# Editing a nanobody against ribosome hibernation promoting factor

The target is ribosome hibernation promoting factor from Myxococcota, possibly a single domain of it.

Target sequence: MEIQHTAKDFELTDAIRGYAEEKFGKACSQLDGFSGIRLHLTYEQIGHSNHGDNQGCTAILFVPNSEPLKAEEATSDLYATIDAAAKDIERQVRRYREKHIERQQRGG

Starting nanobody, numbered sequentially along the chain: QVQLVESGGGLVQAGGSLRLSCAASRSIDNIIAMGWYRQAPGKQRELVADILIFGSTGYADSVKGRFTIARDNAKNTAYLQMNSLKPEDTAVYYCNALLLRRRVVSLWGQGTQVTVSS

Every structure and binding effect described here is predicted by computation, not measured.

## Asn30His + Ala33Ser + Asp50Glu + Phe54Met

How do these CDR1 and CDR2 edits compare with the starting nanobody, the first reference?

Result: They are expected to hurt and are dropped. In the reference, binder Ala33 packs against target Phe62, Asp50 forms a salt bridge with target Arg38, and Phe54 touches target Gln4. The edited nanobody cannot be placed reliably, and no single edit can be blamed.

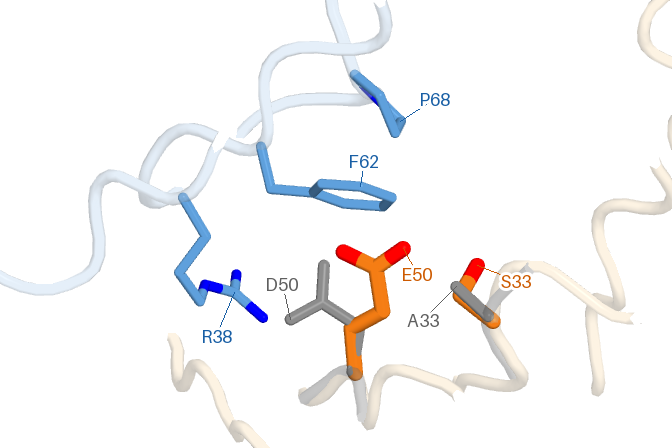
Asp50Glu and Ala33Ser overlaid on the reference pose near target Arg38 and Phe62, with old side chains gray, new ones orange and target residues blue. Dashes in these pictures mark polar contacts in a single prediction; the discussion ignores those that don't recur across predictions.

## Ser56Gly + Arg103His + Val104Ile + Ser106Asp

What happens when one CDR2 and three CDR3 positions change?

Result: The predicted effect is strongly positive, making this design the reference. The larger Ile104 keeps valine's packing against target Ile60 and Lys70 and extends it to Thr58 and Glu72. Asp106 forms a salt bridge with target Lys70, where serine had no lasting contact. His103 replaces a salt bridge to target Glu72 with a hydrogen bond, and Gly56 trades a hydrogen bond to target Glu2 for a backbone one to Arg38. Added packing and charge pairing plausibly help, but the edits share the credit.

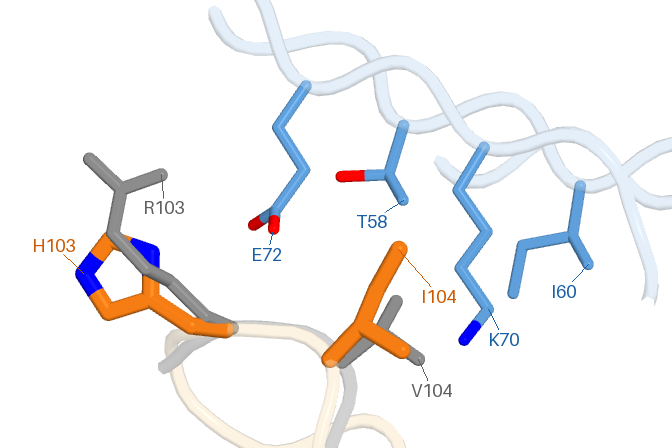
Val104Ile and Arg103His beside target Thr58, Ile60, Lys70 and Glu72.

## Ile32Gln

What does glutamine do at this CDR1 position?

Result: It is expected to hurt badly, so the reference stands. Binder Ile32 packs against target His40, while the glutamine version has no dependable pose. A flexible polar side chain probably fits this strand surface less well than a branched hydrophobic one.

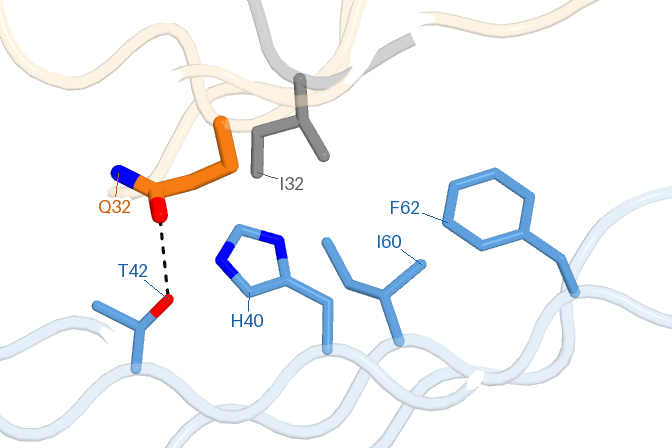
Ile32Gln near target His40, Ile60 and Phe62.

## Leu52Tyr + Gly56Tyr

How does CDR2 respond to two tyrosines?

Result: The predicted effect is strongly negative, and neither is kept. Binder Leu52 lies against target Arg38 and Phe62, and Gly56 bonds to that arginine through its backbone. With the rings, no convincing complex emerges, perhaps because of crowding.

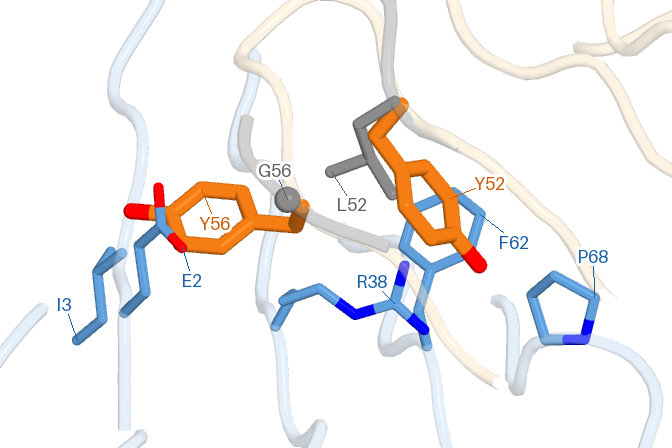
Leu52Tyr and Gly56Tyr overlaid on the reference pose near target Arg38 and Phe62.

## Asp50Glu + Gly56Pro

What follows from a longer acid and a proline in CDR2?

Result: The pair is expected to hurt considerably and is discarded. Both original residues engage target Arg38, and without them the pose is uncertain. Glutamate keeps the charge, but its extra length may misalign the salt bridge.

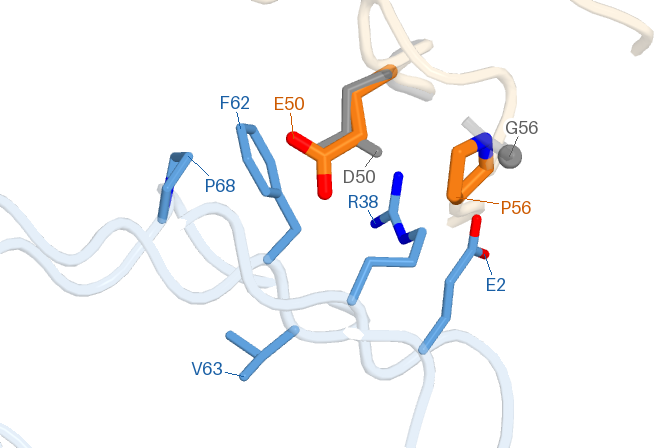
Asp50Glu and Gly56Pro overlaid on the reference pose near target Arg38.

## Gly56Pro + Thr57Asn

What if that proline comes with a neighboring asparagine?

Result: The predicted effect is about neutral, leaving the reference in place. Pro56 keeps the backbone bond to target Arg38 and packs against it, position 57 stays peripheral, and binder Lys64 loses its hydrogen bond to target Ser35. Proline's tolerance here suggests that Asp50Glu was the larger problem in the previous design.

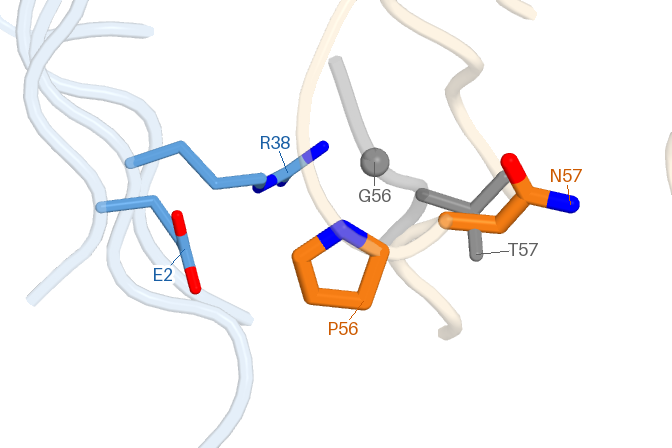
Gly56Pro and Thr57Asn near target Glu2 and Arg38.

## Leu100Tyr

How does an aromatic ring fare at this CDR3 position?

Result: It is expected to help, and the design becomes the reference. Tyr100 retains leucine's packing against target Thr42 and Thr58, reaches Lys8 and hydrogen-bonds to Glu44. A ring with a hydroxyl tip seems to suit this partly polar patch. Elsewhere, binder Ile32 gains contact with target Phe62, while Leu98 loses target Ile60 and Arg101 loses a backbone bond to target Lys8.

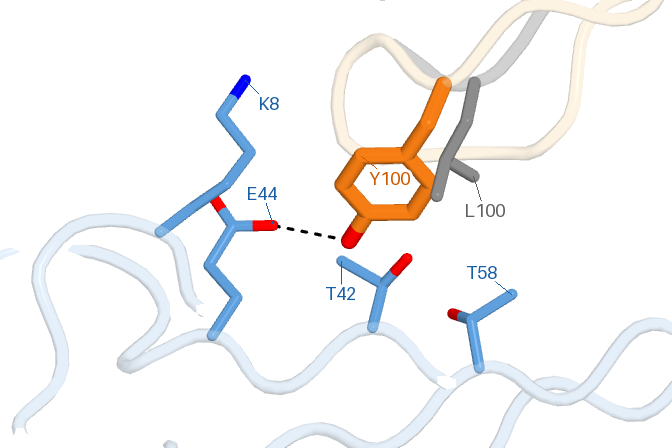
Leu100Tyr among target Lys8, Thr42, Glu44 and Thr58.

## Phe54Ile + Tyr100Val + His103Arg + Ile104Phe

What comes of moving aromatic bulk from positions 54 and 100 to 104, while restoring Arg103?

Result: The predicted effect is sharply negative, so the reference holds. No reliable pose is found. Val100 cannot supply tyrosine's hydrogen bond to target Glu44, and Phe104 may be too bulky between target Ile60 and Lys70, though neither explanation is tested alone.

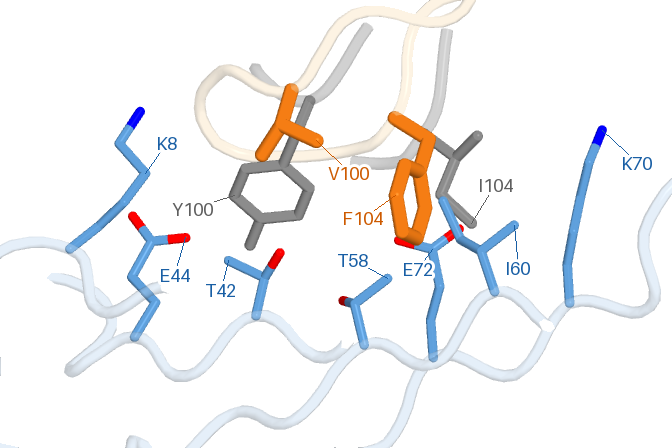
Ile104Phe and Tyr100Val overlaid on the reference pose near target Glu44, Ile60 and Lys70.

## Tyr100Asp + Asp106Ala

What if CDR3 carries its acid at 100 instead of 106?

Result: This is expected to hurt greatly and is not kept. The pose is unresolved. Alanine cannot form the salt bridge with target Lys70, while Asp100 gives up the ring and may repel target Glu44.

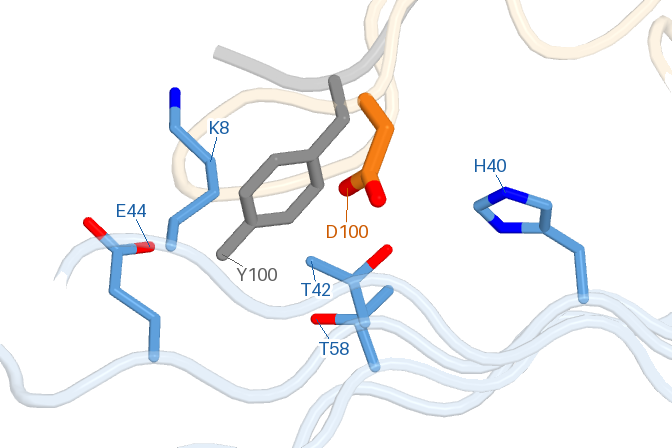
Tyr100Asp overlaid on the reference pose near target Lys8, Thr42 and Glu44.

## Ala33Leu + Asp50Leu + Leu98Tyr + Tyr100Gly

How do edits across all three CDRs combine?

Result: Their predicted effect is strongly negative, and all are dropped. The nanobody has no trustworthy placement. Binder positions 33 and 98 both face target Phe62, so enlarging them may crowd it. The design also removes the charge paired with target Arg38 and the ring at binder position 100.

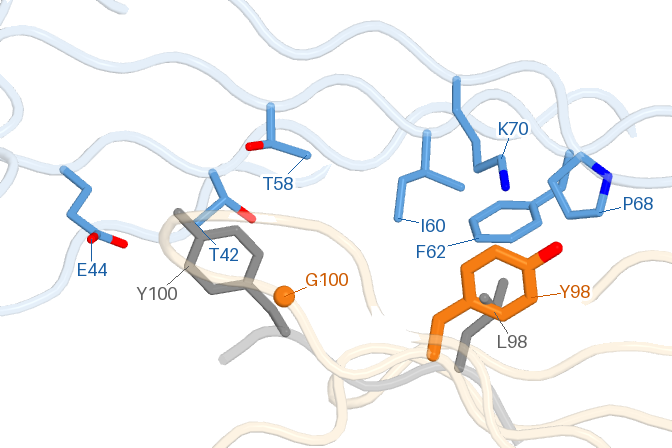
Leu98Tyr and Tyr100Gly near target Thr42, Ile60 and Phe62.

## Gly56Ser + Tyr100Pro + Ile104Val + Asp106Pro

What do two CDR3 prolines do alongside the original Ser56 and Val104?

Result: The combination is expected to hurt severely, and the reference stays. Ser56 regains its bond to target Glu2, but the pose shifts. Pro100 only grazes target Thr42, Val104 only grazes target Lys70, and Pro106 loses the salt bridge. The prolines may distort the loop.

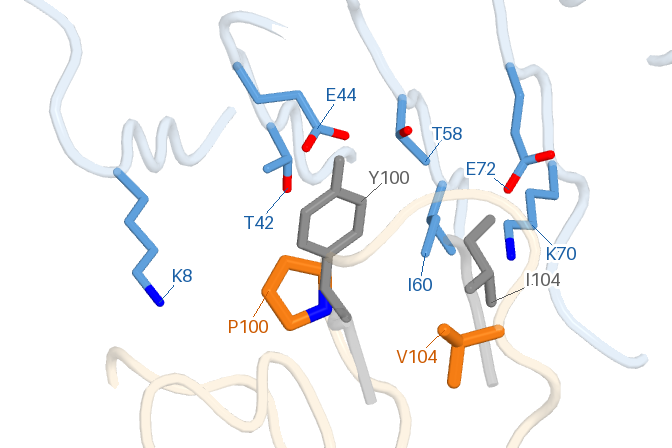
Tyr100Pro and Ile104Val near target Thr42, Ile60 and Lys70.

## Asn30Trp + Ile31Leu

How do these adjacent CDR1 edits fare?

Result: The predicted effect is positive, and both enter the new reference. Asn30 scarcely reaches target Lys8, whereas tryptophan's broad ring covers target Thr6, Ala7 and Lys8. Binder position 31 has no stable target contact either way, so Trp30 is the likelier contributor.

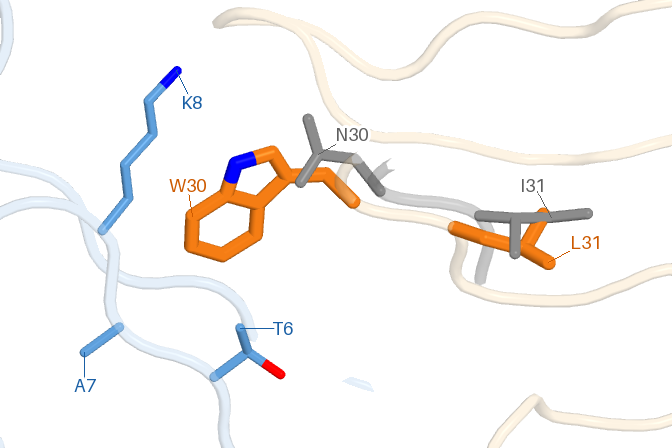
Asn30Trp and Ile31Leu beside target Thr6, Ala7 and Lys8.

## Tyr100Trp

What does a larger ring do in CDR3?

Result: It is expected to hurt, so tyrosine stays. Trp100 packs against the same target residues, but hydrogen-bonds to Thr58 instead of Glu44. This suggests that the placement of the polar group matters more here than added size.

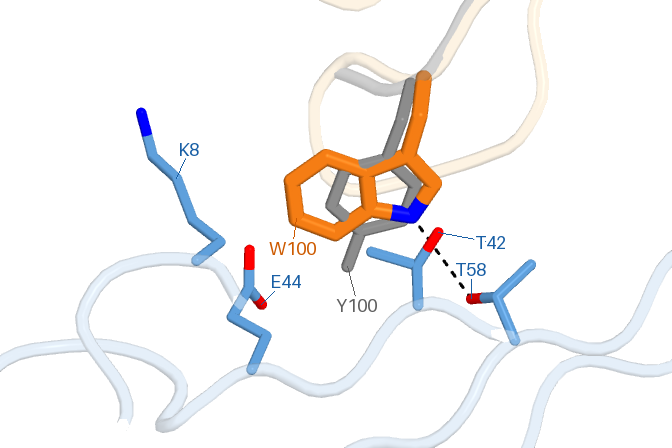
Tyr100Trp among target Lys8, Thr42, Glu44 and Thr58.

## Gly56Pro + Gly58Asn

What happens when these two CDR2 glycines are replaced?

Result: The predicted effect is negative, and both glycines remain. Pro56 packs against target Arg38, this time without the backbone bond. Asn58 only brushes the target's Arg38 and Val63–Asn65, and binder Lys64 again loses target Ser35. Since an earlier Pro56 design was neutral, Asn58 may be responsible, although the reference has changed since.

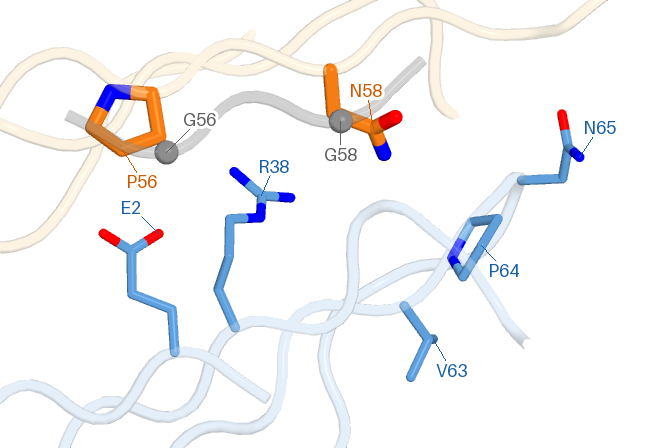
Gly56Pro and Gly58Asn near target Arg38, Val63, Pro64 and Asn65.

## Trp30Asn + Tyr100Leu + His103Arg + Ile104Val

What if these four positions return to their starting residues?

Result: Reverting is expected to hurt and is not adopted. Asn30 leaves the target's Thr6–Lys8 stretch, Leu100 loses target Lys8 and Glu44, and Val104 loses target Thr58. Arg103 hardly contacts target Glu72. Together these losses probably explain the decline.

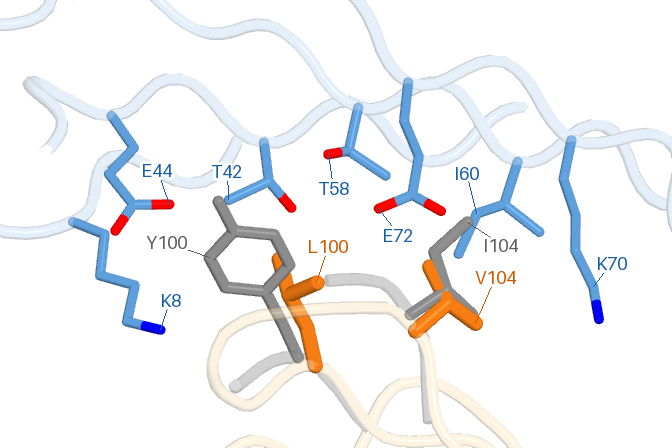
Ile104Val and Tyr100Leu near target Lys8, Glu44, Thr58 and Ile60.

## Gly56Arg + Gly58Pro

How do arginine and proline fare in place of the CDR2 glycines?

Result: The predicted effect is heavily negative, so the reference is unchanged. Both glycines sit by target Arg38, and their replacements yield no credible pose. Arg56 could repel that arginine, and Pro58 could strain the binder's backbone.

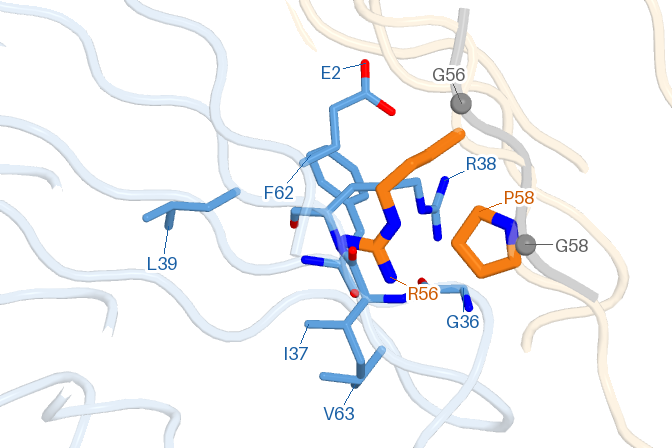
Gly56Arg and Gly58Pro overlaid on the reference pose near target Arg38.

## Trp30Asn + Leu52Ser + Arg102Lys + Ile104Pro

What follows from replacing three hydrophobic residues and swapping a basic one?

Result: These edits are expected to hurt a great deal, and none is kept. The pose becomes uncertain. Binder Arg102 is peripheral, so the likelier cause is lost packing from Trp30, Leu52 and Ile104, which cover target Thr6–Lys8, Phe62 and Ile60 respectively.

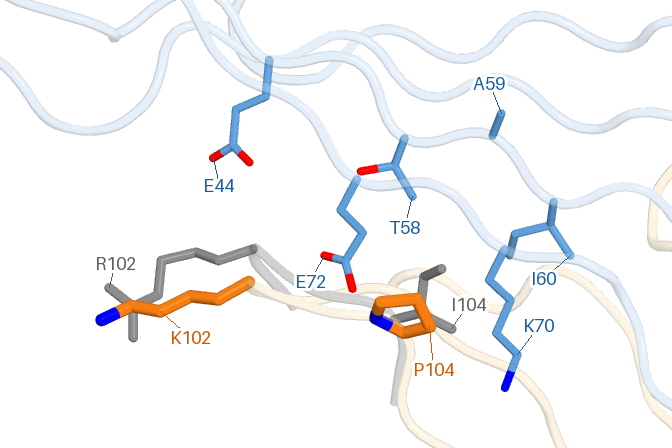
Ile104Pro and Arg102Lys overlaid on the reference pose near target Ile60, Lys70 and Glu72.

## His103Lys + Asp106Gln

How does a more positively charged CDR3 compare?

Result: The predicted effect is strongly negative, and the reference is retained. Despite its complementary charge, Lys103 makes only slight contact with target Glu72, where histidine forms a hydrogen bond. Neutral Gln106 loses the salt bridge to target Lys70. Either loss could contribute.

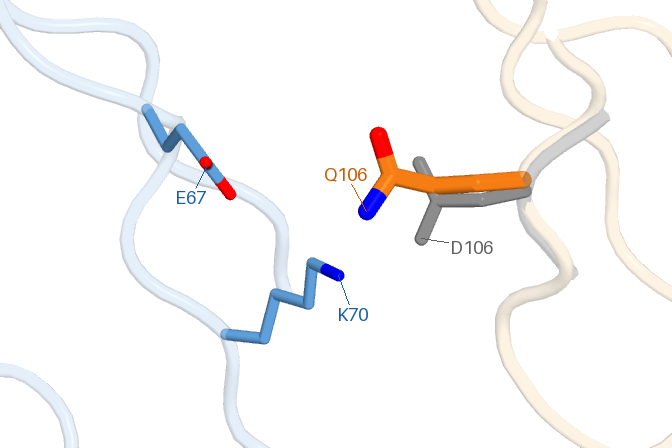
Asp106Gln near target Glu67 and Lys70.

## The final design

The best design carries Asn30Trp + Ile31Leu + Ser56Gly + Leu100Tyr + Arg103His + Val104Ile + Ser106Asp. It is predicted to bind far better than the start, with a confidently modelled interface.

Final sequence: QVQLVESGGGLVQAGGSLRLSCAASRSIDWLIAMGWYRQAPGKQRELVADILIFGGTGYADSVKGRFTIARDNAKNTAYLQMNSLKPEDTAVYYCNALLYRRHIVDLWGQGTQVTVSS

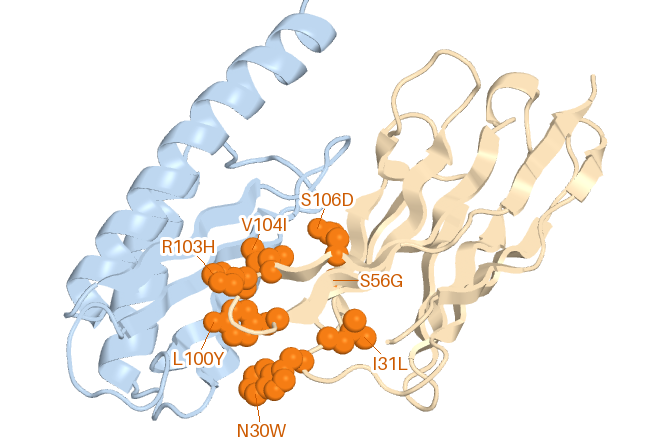
The final complex, with the target pale blue, the binder pale orange and side chains that differ from the start as orange spheres.

## What does this target want from a binder?

The predictions favor hydrophobic packing across the target's strands. Binder Ile32, Ala33, Leu52, Leu98 and Ile104 cover the area around target Ile60 and Phe62. Aromatic rings extend that coverage, with Trp30 over target Thr6–Lys8 and Tyr100 offering its hydroxyl to target Glu44.

They also favor matched polar partners: binder Asp50 and the Gly56 backbone for target Arg38, Asp106 for target Lys70, and His103 for target Glu72. The unedited framework adds Arg45 against target Glu67 and Asp61 against target Asn65.

Single edits argue against glutamine at binder position 32 and against leucine or tryptophan in place of Tyr100. Less certainly, because the edits come in groups, the predictions disfavor replacing either Asp50 or Asp106, adding bulk near target Arg38 and Phe62, and putting proline in CDR3.